Design review of an antibody Fv against a Roadblock/LAMTOR2 domain-containing protein

The target is a Roadblock/LAMTOR2 domain-containing protein from Patescibacteria bacterium, possibly a single domain of it: MNQEAKEKKEKFQKIILSIITELIEPKKICVIVLANGRYVGIKTTEKDEEKLLKDGLFNNIKKTIVDISNKIYGKGTVTINLRGTF

The starting Fv, numbered sequentially along each chain, is: VH: EVKLVESGGGLVKLGGSLKLSCAASGFTFSSYGMSWVRQTPEKRLELVAAITKRGRTTYYPDTVKGLFTISRDNAKNTLYLQMSRLKSEDTALYYCTRRGSITNPYVGLAYWGQGTSVTVSS VL: DIVLTQSTSSLSASLGDRVTITCRASQDIIGFVSWYQQRPDGTVKLLIYYTSRLHSGVPSRFSGSGSGTDYSLTITNLEQEDIATYFCQQSLIAFHFTFGGGTKLEIK

Folding the sequences together gives this model.
């Protein structure tokens, strides 16, 4: 992975992490960006996953993640998965 | 009506300590992250501390890291800023601030108090 | 840290004018820009967030635009109440926001 691609990935991961942290303040969270911004994996605790899924919050977060990915990497399909729980 | 009222400012000697308070009302305090923003005599605005709604994560810029401590008491609806080893550069008007939304991550600092003044003298 | 530069520190204009205030970021901030009005009495009001979204209760004569590193606030039909200092703010990372140096708007 070249330096530019590494910097984009780290930037995108930090942005996503900061958004989720502010919105639900998870006890534990891991955010992974792969496939040049086309895949985002999120892992947190069972309780915090329930908070993400309440009241359409995760759908709003996904829309935000797609918008940011398009701004960083250009338009494309982004897959956003919950990767199980801690 | 959202209301933020800062207190605890004053004149303090170089190297001294001071604790600021922000009394919050008109909203569910425990649902929002909070921040302290200062305005210097040169009128520049600077974030000095931020804290998540439960207090599990805090942030400080390098200029005050290790010197300032943000904390909150959700039972008392109060935000605090403990300042230590104060320098002349810490002279400022200190604002308590809150974001406009708990669900929209784009919305900025919609609510500001009137500020409490801190003057650091030699 | 992301540095925001408002190249104009003071601006003079007439009632009814259109004015544009600029903000340049030291790196791409992906539209995470807000604009604040600080009136002479010190009160601070959020005007615009996420580049161009108008905050509730703000008159439509305020607008925002930009992308990448370059952003602006535009005020049309300038009114006496618009005498204030205007600050841009970046919030790319939720807990690491910084402000521009401010642009003071005066009515001649």
């Amino acid at each position: 992975m070249n330096q530019e691609a590494k910097e984009k990935k780290e930037k995108f991961q930090k942005i996503i992490l900061s958004i989720i942290t502010e919105l639900i303040e998870p006890k534990k969270i891991c955010v992974i960006v792969l496939a040049n911004g086309r895949y985002v994996g999120i892992k947190t605790t069972e309780k915090d996953e329930e908070k993400l899924l309440k009241d359409g919050l995760f759908n709003n977060i996904k829309k935000t993640i797609v918008d940011i990915s398009n701004k960083i990497y250009g338009k494309g399909t982004v897959t956003i998965n919950l990767r199980g729980t801690f | 009506e959202v209301k933020l009222v800062e207190s605890g400012g004053g004149l303090v000697k170089l190297g001294g300590s001071l604790k600021l308070s922000c009394a919050a009302s008109g909203f569910t305090f425990s649902s929002y992250g909070m921040s302290w923003v200062r305005q210097t005599p040169e009128k520049r605005l600077e974030l000095v501390a931020a804290i998540t709604k439960r207090g599990r994560t805090t942030y400080y810029p390098d200029t005050v890291k290790g010197l300032f401590t943000i904390s909150r008491d959700n039972a008392k609806n109060t935000l605090y800023l403990q300042m230590s080893r104060l320098k002349s550069e810490d002279t400022a008007l200190y604002y308590c601030t809150r974001r406009g939304s708990i669900t929209n991550p784009y919305v900025g600092l919609a609510y500001w108090g009137q500020g409490t003044s801190v003057t650091v003298s030699s | 840290d992301i540095v925001l530069t408002q190249s104009t520190s003071s601006l003079s204009a007439s009632l009814g004018d259109r004015v544009t205030i600029t903000c340049r970021a030291s790196q791409d901030i992906i539209g995470f820009v807000s604009w604040y009005q600080q009136r002479p009495d010190g009160t601070v009001k959020l005007l615009i967030y996420y580049t161009s979204r108008l905050h509730s209760g703000v008159p439509s004569r305020f607008s925002g635009s930009g992308s990448g590193t370059d952003y602006s606030l535009t005020i049309t039909n300038l009114e006496q109440e618009d005498i204030a200092t205007y600050f841009c703010q970046q919030s790319l990372i939720a807990f690491h926001f910084t402000f521009g140096g401010g642009t003071k708007l005066e009515i001649k």

All structures and binding effects here are model predictions, and experiments might show otherwise.

Heavy-chain p.Arg54His + p.Arg56Tyr + light-chain p.Ile30Gln is predicted to weaken affinity greatly. In the starting design, both CDR-H2 arginines hydrogen-bond to the target's backbone around Glu25, while Ile30 in CDR-L1 rests against target Lys71 and Ile72. The candidate cannot be placed reliably on the target, so its contacts are unknown and no single mutation can be blamed.

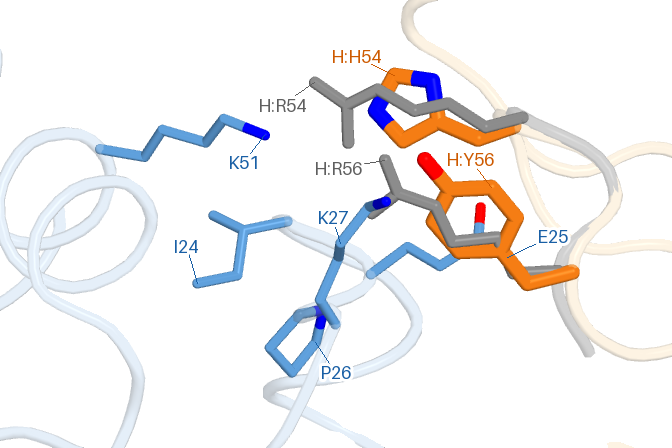
Heavy-chain p.Arg54His + p.Arg56Tyr near target Ile24, Glu25, Lys27 and Lys51, with old side chains gray, new ones orange and target residues blue. These views use one predicted model apiece and draw its polar contacts as dashes; only those that persist from model to model count as bonds in the text.

From what the model says, heavy-chain p.Pro105Gly + p.Tyr106Lys + light-chain p.Asp28Pro likely diminishes binding severely. In CDR-H3, Pro105 touches target Ile19, and Tyr106 lies against target Thr64 and hydrogen-bonds to Asp67. The backbone of Asp28 in CDR-L1 bonds to target Lys11. No dependable complex emerges, perhaps because glycine loosens one loop while proline constrains the other.

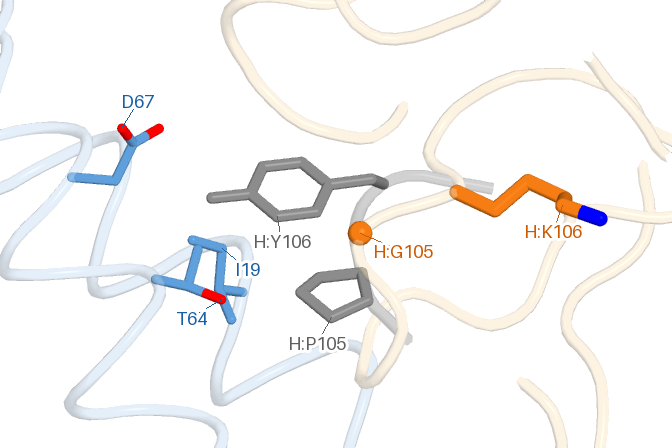
Heavy-chain p.Pro105Gly + p.Tyr106Lys near target Ile19, Thr64 and Asp67.

With light-chain p.Ala94Ile, predicted affinity improves greatly. This CDR-L3 position faces a target helix, where alanine touches Ser18 and Glu22 and makes a backbone hydrogen bond to Ser18. Isoleucine gives up Ser18, keeps Glu22 and reaches Ile19. Covering that hydrophobic side chain plausibly outweighs the lost bonds, which include one from heavy-chain Tyr106 to target Asp67. This becomes the best design so far.

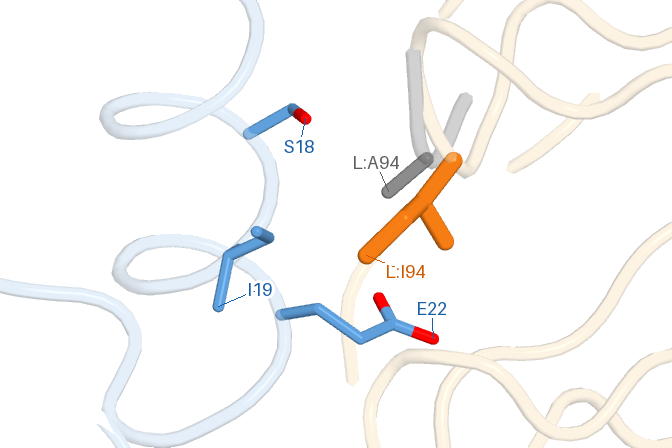
Light-chain p.Ala94Ile beside target Ser18, Ile19 and Glu22.

Introduced into the best design so far, heavy-chain p.Thr52Leu produces a large loss in predicted binding. The CDR-H2 threonine hydrogen-bonds to Glu25, in a target loop. Leucine cannot, although it extends to target Thr21 and Glu22, and heavy-chain Thr57 takes over bonding to Glu25. On the light chain, Ile94 loses target Ile19, Phe95 loses Ser18, and Tyr50 loses its bond to Lys71. The added bulk may shift the Fv out of its fit, and the candidate is dropped.

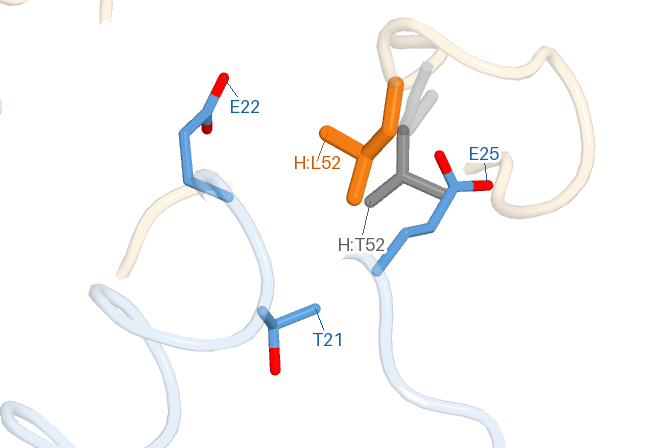
Heavy-chain p.Thr52Leu beside target Thr21, Glu22 and Glu25.

Heavy-chain p.Thr52Leu + p.Ile102Pro + light-chain p.Phe95Gln is predicted to improve affinity. Leu52 and Thr57 make the same contacts as in the previous candidate, and Pro102 in CDR-H3 only grazes target Leu23 and Leu57. In CDR-L3, a phenylalanine lying against target Ser18 and Thr21 becomes a glutamine that hydrogen-bonds to Glu22 and the Ser18 backbone. Since Leu52 fares badly alone, one or both partners must compensate. Glutamine plausibly suits this polar patch and leaves the leucine more room, but it is not tested separately. All three mutations are carried forward.

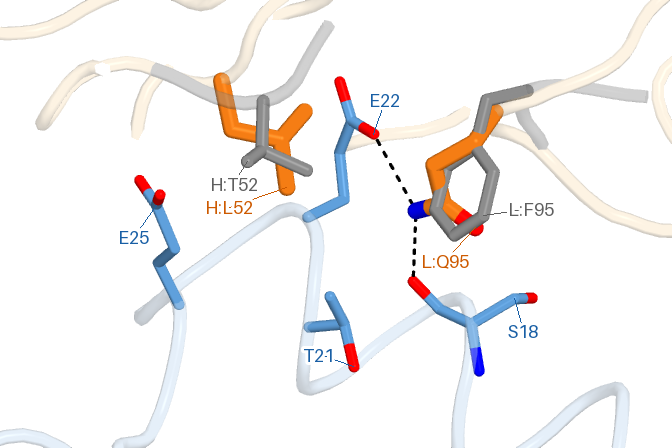
Heavy-chain p.Thr52Leu + light-chain p.Phe95Gln near target Ser18, Thr21, Glu22 and Glu25.

According to the model, light-chain p.Leu92Phe likely diminishes binding. Both residues at this CDR-L3 position sit against target Lys11 and Ile15, so the contacts do not explain the loss. A rigid ring may fit the helix surface less well. Leu92 stays.

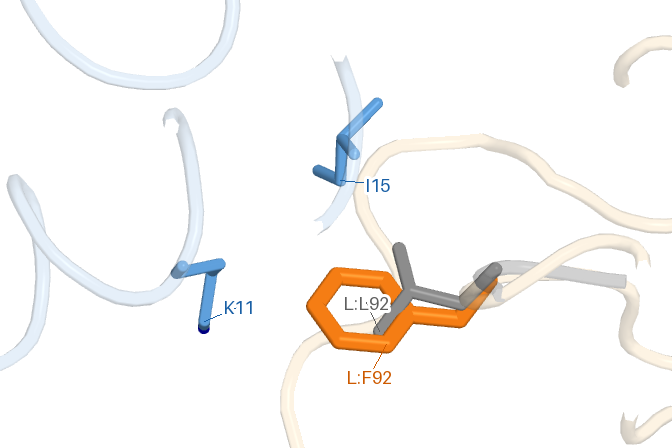
Light-chain p.Leu92Phe beside target Lys11 and Ile15.

With heavy-chain p.Pro102Ala + light-chain p.Phe32Ile + p.Gln95Ser, predicted affinity is about maintained. Position 102 remains peripheral. In CDR-L1, Ile32 loses the phenylalanine's contacts with target Ile15 and Ile68, while Ser95 keeps only the bond to target Glu22. Neighbors may compensate, since heavy-chain Tyr106 and light-chain Ile30 now reach target Ile68, and the light-chain Ile94 backbone bonds to target Ser18. The candidate is not adopted.

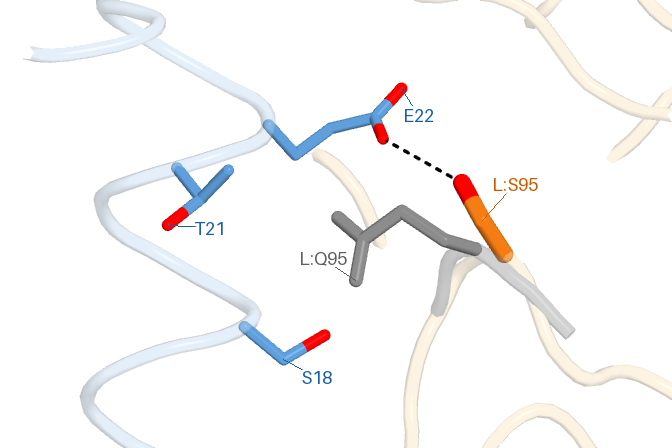
Light-chain p.Gln95Ser beside target Ser18, Thr21 and Glu22.

Added to the best design so far, heavy-chain p.Arg56Lys produces essentially no change in predicted binding. Lysine loses arginine's contact with target Lys27 and its bond to the Glu25 backbone, but its own backbone still bonds to Glu25. The arginine side chain therefore seems to contribute little, though it stays.

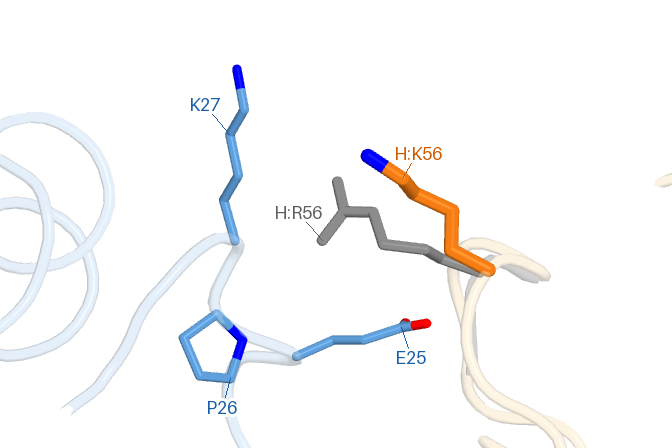
Heavy-chain p.Arg56Lys beside target Glu25, Pro26 and Lys27.

Light-chain p.Asp28Asn is predicted to leave affinity about as it is. Both residues bond to target Lys11 through their backbone, which may be why removing the negative charge matters so little. Asp28 is retained.

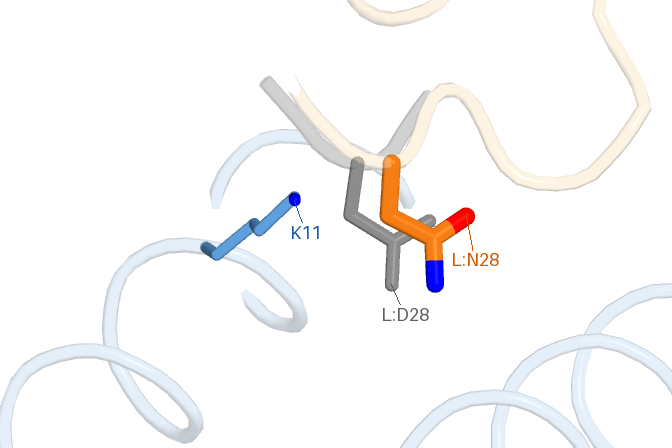
Light-chain p.Asp28Asn beside target Lys11.

The model suggests that heavy-chain p.Gly55His + p.Arg99His + light-chain p.Asp28Glu greatly diminishes binding. Before mutation, Gly55 in CDR-H2 skims target Glu25, Arg99 in CDR-H3 forms a salt bridge with target Glu22, and Asp28 bonds to target Lys11. The candidate has no trustworthy binding geometry. A shorter, mostly neutral histidine would struggle to keep the salt bridge, but replacing a loop glycine could also be costly. It is set aside.

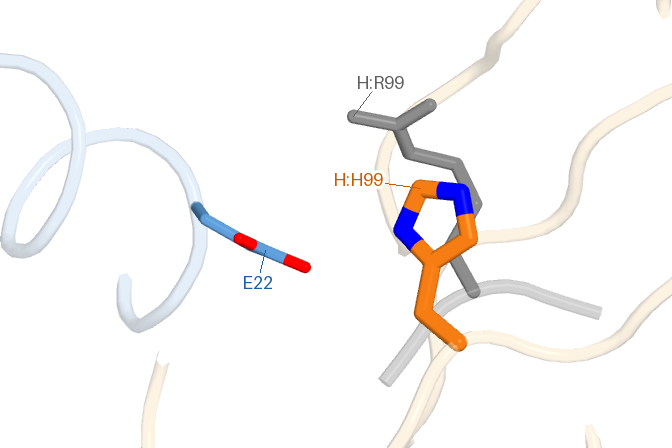
Heavy-chain p.Arg99His beside target Glu22.

With heavy-chain p.Tyr59His, computed affinity holds roughly steady. This CDR-H2 tyrosine only brushes target Thr21, and histidine makes no lasting contact, so there seems little to lose here. Tyr59 stays.

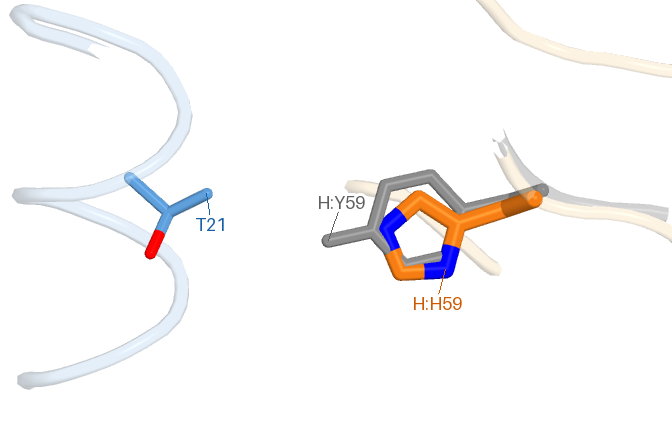
Heavy-chain p.Tyr59His beside target Thr21.

In the best design so far, heavy-chain p.Lys53Arg brings no appreciable change in predicted binding. Either basic residue at this CDR-H2 position bonds to the target's Leu23 backbone and, through its own backbone, to Glu25. They appear interchangeable, and lysine is kept.

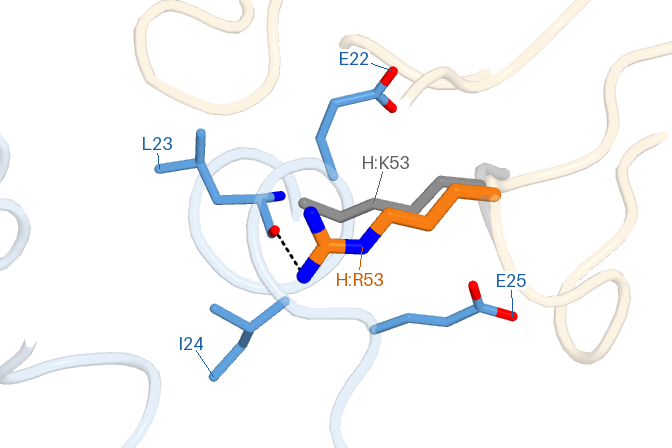
Heavy-chain p.Lys53Arg beside target Glu22, Leu23, Ile24 and Glu25.

Heavy-chain p.Pro105Ser + p.Tyr106Leu + light-chain p.His96Glu is expected to improve affinity. Ser105 keeps the contacts proline has by now with target Glu22 and Leu23. Leu106 stays against target Thr64 without tyrosine's hydrogen bond to it, and heavy-chain Arg56 loses its bond to the target's Glu25 backbone. Neither histidine nor glutamate at 96, in CDR-L3, steadily touches the target. These contacts do not account for the gain, which could involve loop shape or overall charge. All three mutations join the best design so far.

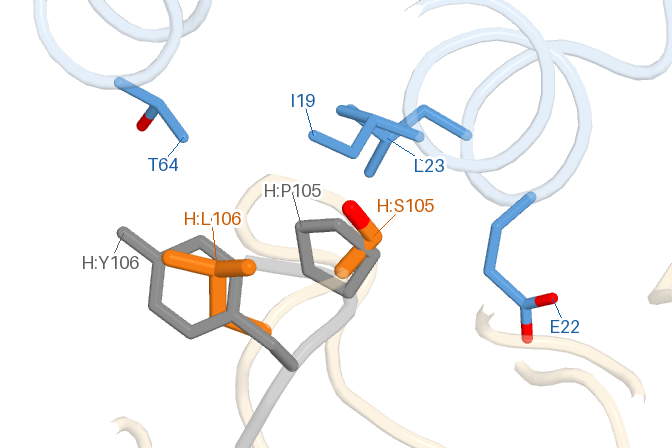
Heavy-chain p.Pro105Ser + p.Tyr106Leu near target Ile19, Glu22, Leu23 and Thr64.

By the model's estimate, heavy-chain p.Leu52Gly + light-chain p.Ile30Arg + p.Tyr50Trp likely diminishes binding sharply. Leu52 spans target Thr21, Glu22 and Glu25, Ile30 lies against target Lys11, Lys71 and Ile72, and Tyr50 in CDR-L2 hydrogen-bonds to target Asp67 and Lys71. The candidate's placement is too uncertain to read. Glycine removes a side chain, arginine brings positive charge near lysines, and tryptophan lacks the hydroxyl, so any could contribute. None is kept.

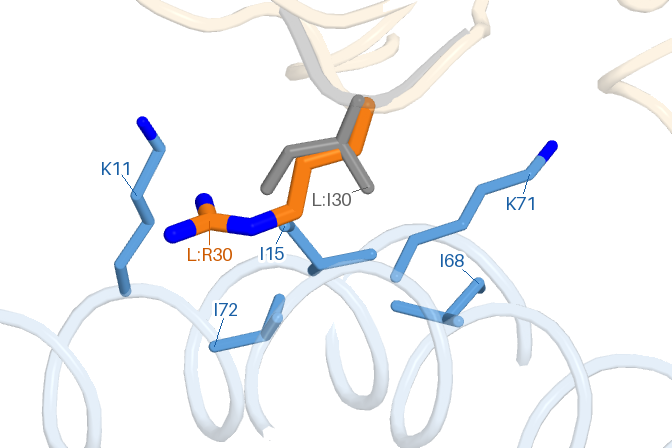
Light-chain p.Ile30Arg, overlaid on the earlier design's pose, near target Lys11, Ile15, Ile68, Lys71 and Ile72.

With heavy-chain p.Leu52Ile + p.Arg99Lys + p.Leu106Pro, predicted affinity worsens greatly. Ile52 keeps target Thr21 and Glu25 but loses Glu22. Lys99 scarcely reaches Glu22, so the salt bridge disappears, and heavy-chain Ser105 loses that glutamate too. Pro106 only grazes target Thr64. The broad retreat from Glu22 is a plausible cause, suggesting that positive charge alone is not enough at 99. The candidate is dropped.

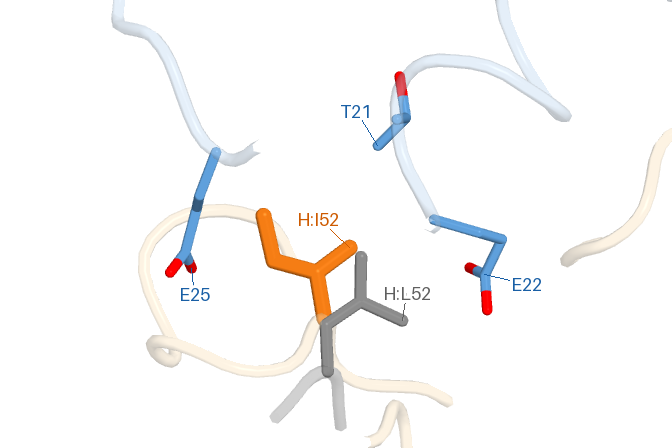
Heavy-chain p.Leu52Ile beside target Thr21, Glu22 and Glu25.

Placed in the best design so far, heavy-chain p.Ser101Arg + p.Ser105Tyr + p.Leu106Ile produces a loss in predicted binding. Among these CDR-H3 positions, Arg101 loses serine's faint contact with target Leu23. Tyr105 keeps Leu23, reaches Ile19 and hydrogen-bonds to Thr64, but leaves Glu22, while Ile106 retains little contact with Thr64. The tyrosine may crowd its neighbor, though the effects cannot be separated. None is adopted.

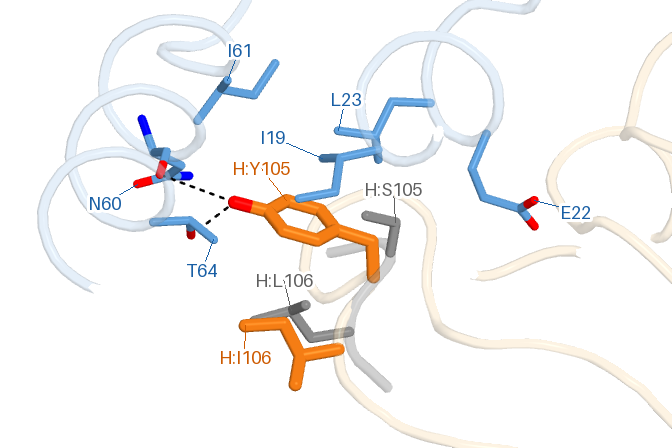
Heavy-chain p.Ser105Tyr + p.Leu106Ile near target Ile19, Glu22, Leu23 and Thr64.

Heavy-chain p.Leu52Ala + p.Lys53Ile + light-chain p.Leu92Met is predicted to leave affinity about unchanged. Ala52 touches only target Glu25. Ile53 trades the bond to target Leu23 for contact with Ile24, keeping its backbone bond to Glu25, and flexible Met92 preserves leucine's contacts. New heavy-chain contacts may offset the losses: Gly55 bonds to target Glu25, Thr57 reaches Thr21, and Ser105 reaches Ile19. The candidate is not carried forward.

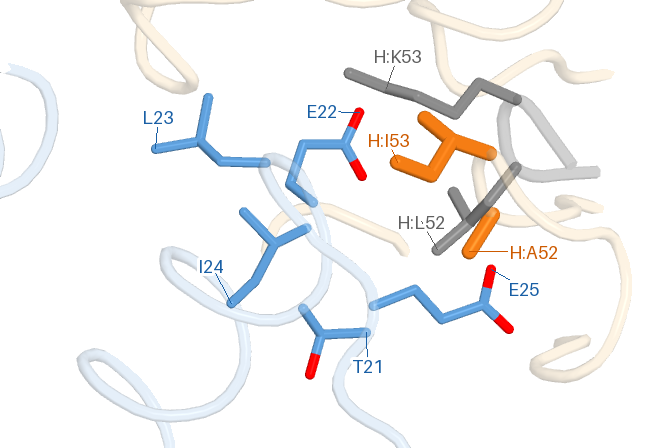
Heavy-chain p.Leu52Ala + p.Lys53Ile near target Thr21, Glu22, Leu23, Ile24 and Glu25.

The best design overall carries heavy-chain p.Thr52Leu + p.Ile102Pro + p.Pro105Ser + p.Tyr106Leu + light-chain p.Ala94Ile + p.Phe95Gln + p.His96Glu. It has a confidently modelled interface and is predicted to bind far better than the start.

Its sequence is: VH: EVKLVESGGGLVKLGGSLKLSCAASGFTFSSYGMSWVRQTPEKRLELVAAILKRGRTTYYPDTVKGLFTISRDNAKNTLYLQMSRLKSEDTALYYCTRRGSPTNSLVGLAYWGQGTSVTVSS VL: DIVLTQSTSSLSASLGDRVTITCRASQDIIGFVSWYQQRPDGTVKLLIYYTSRLHSGVPSRFSGSGSGTDYSLTITNLEQEDIATYFCQQSLIIQEFTFGGGTKLEIK

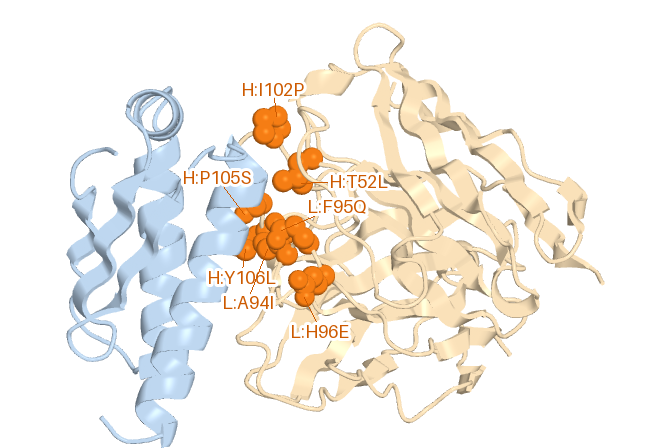
The final complex, with the target pale blue, the binder pale orange and side chains that differ from the start as orange spheres.

Against this target, the predictions favor hydrophobic cover along its helices and hydrogen-bonding partners for Glu22 and Glu25. The clearest gain is light-chain Ile94 against target Ile19. Around it, light-chain Leu92, Ile93, Phe32 and Ile30 cover target Ile15, Ile68, Ile72 and nearby lysines, with Tyr50 bonding to target Asp67 and Lys71. Target Glu22 appears best served by arginine at heavy-chain 99 and a polar residue at light-chain 95. Target Glu25 is held by heavy-chain Thr57 and the CDR-H2 backbone, which may explain the tolerance at heavy-chain 53 and 56. Heavy-chain Ser105 and Leu106 meet target Leu23 and Thr64, though they are favored only as part of a combination.

The predictions argue against phenylalanine at light-chain 92, and against leucine at heavy-chain 52 without its accompanying mutations. They also suggest caution in replacing heavy-chain Arg99 or putting polar residues at light-chain 30, although those changes are tested only alongside others.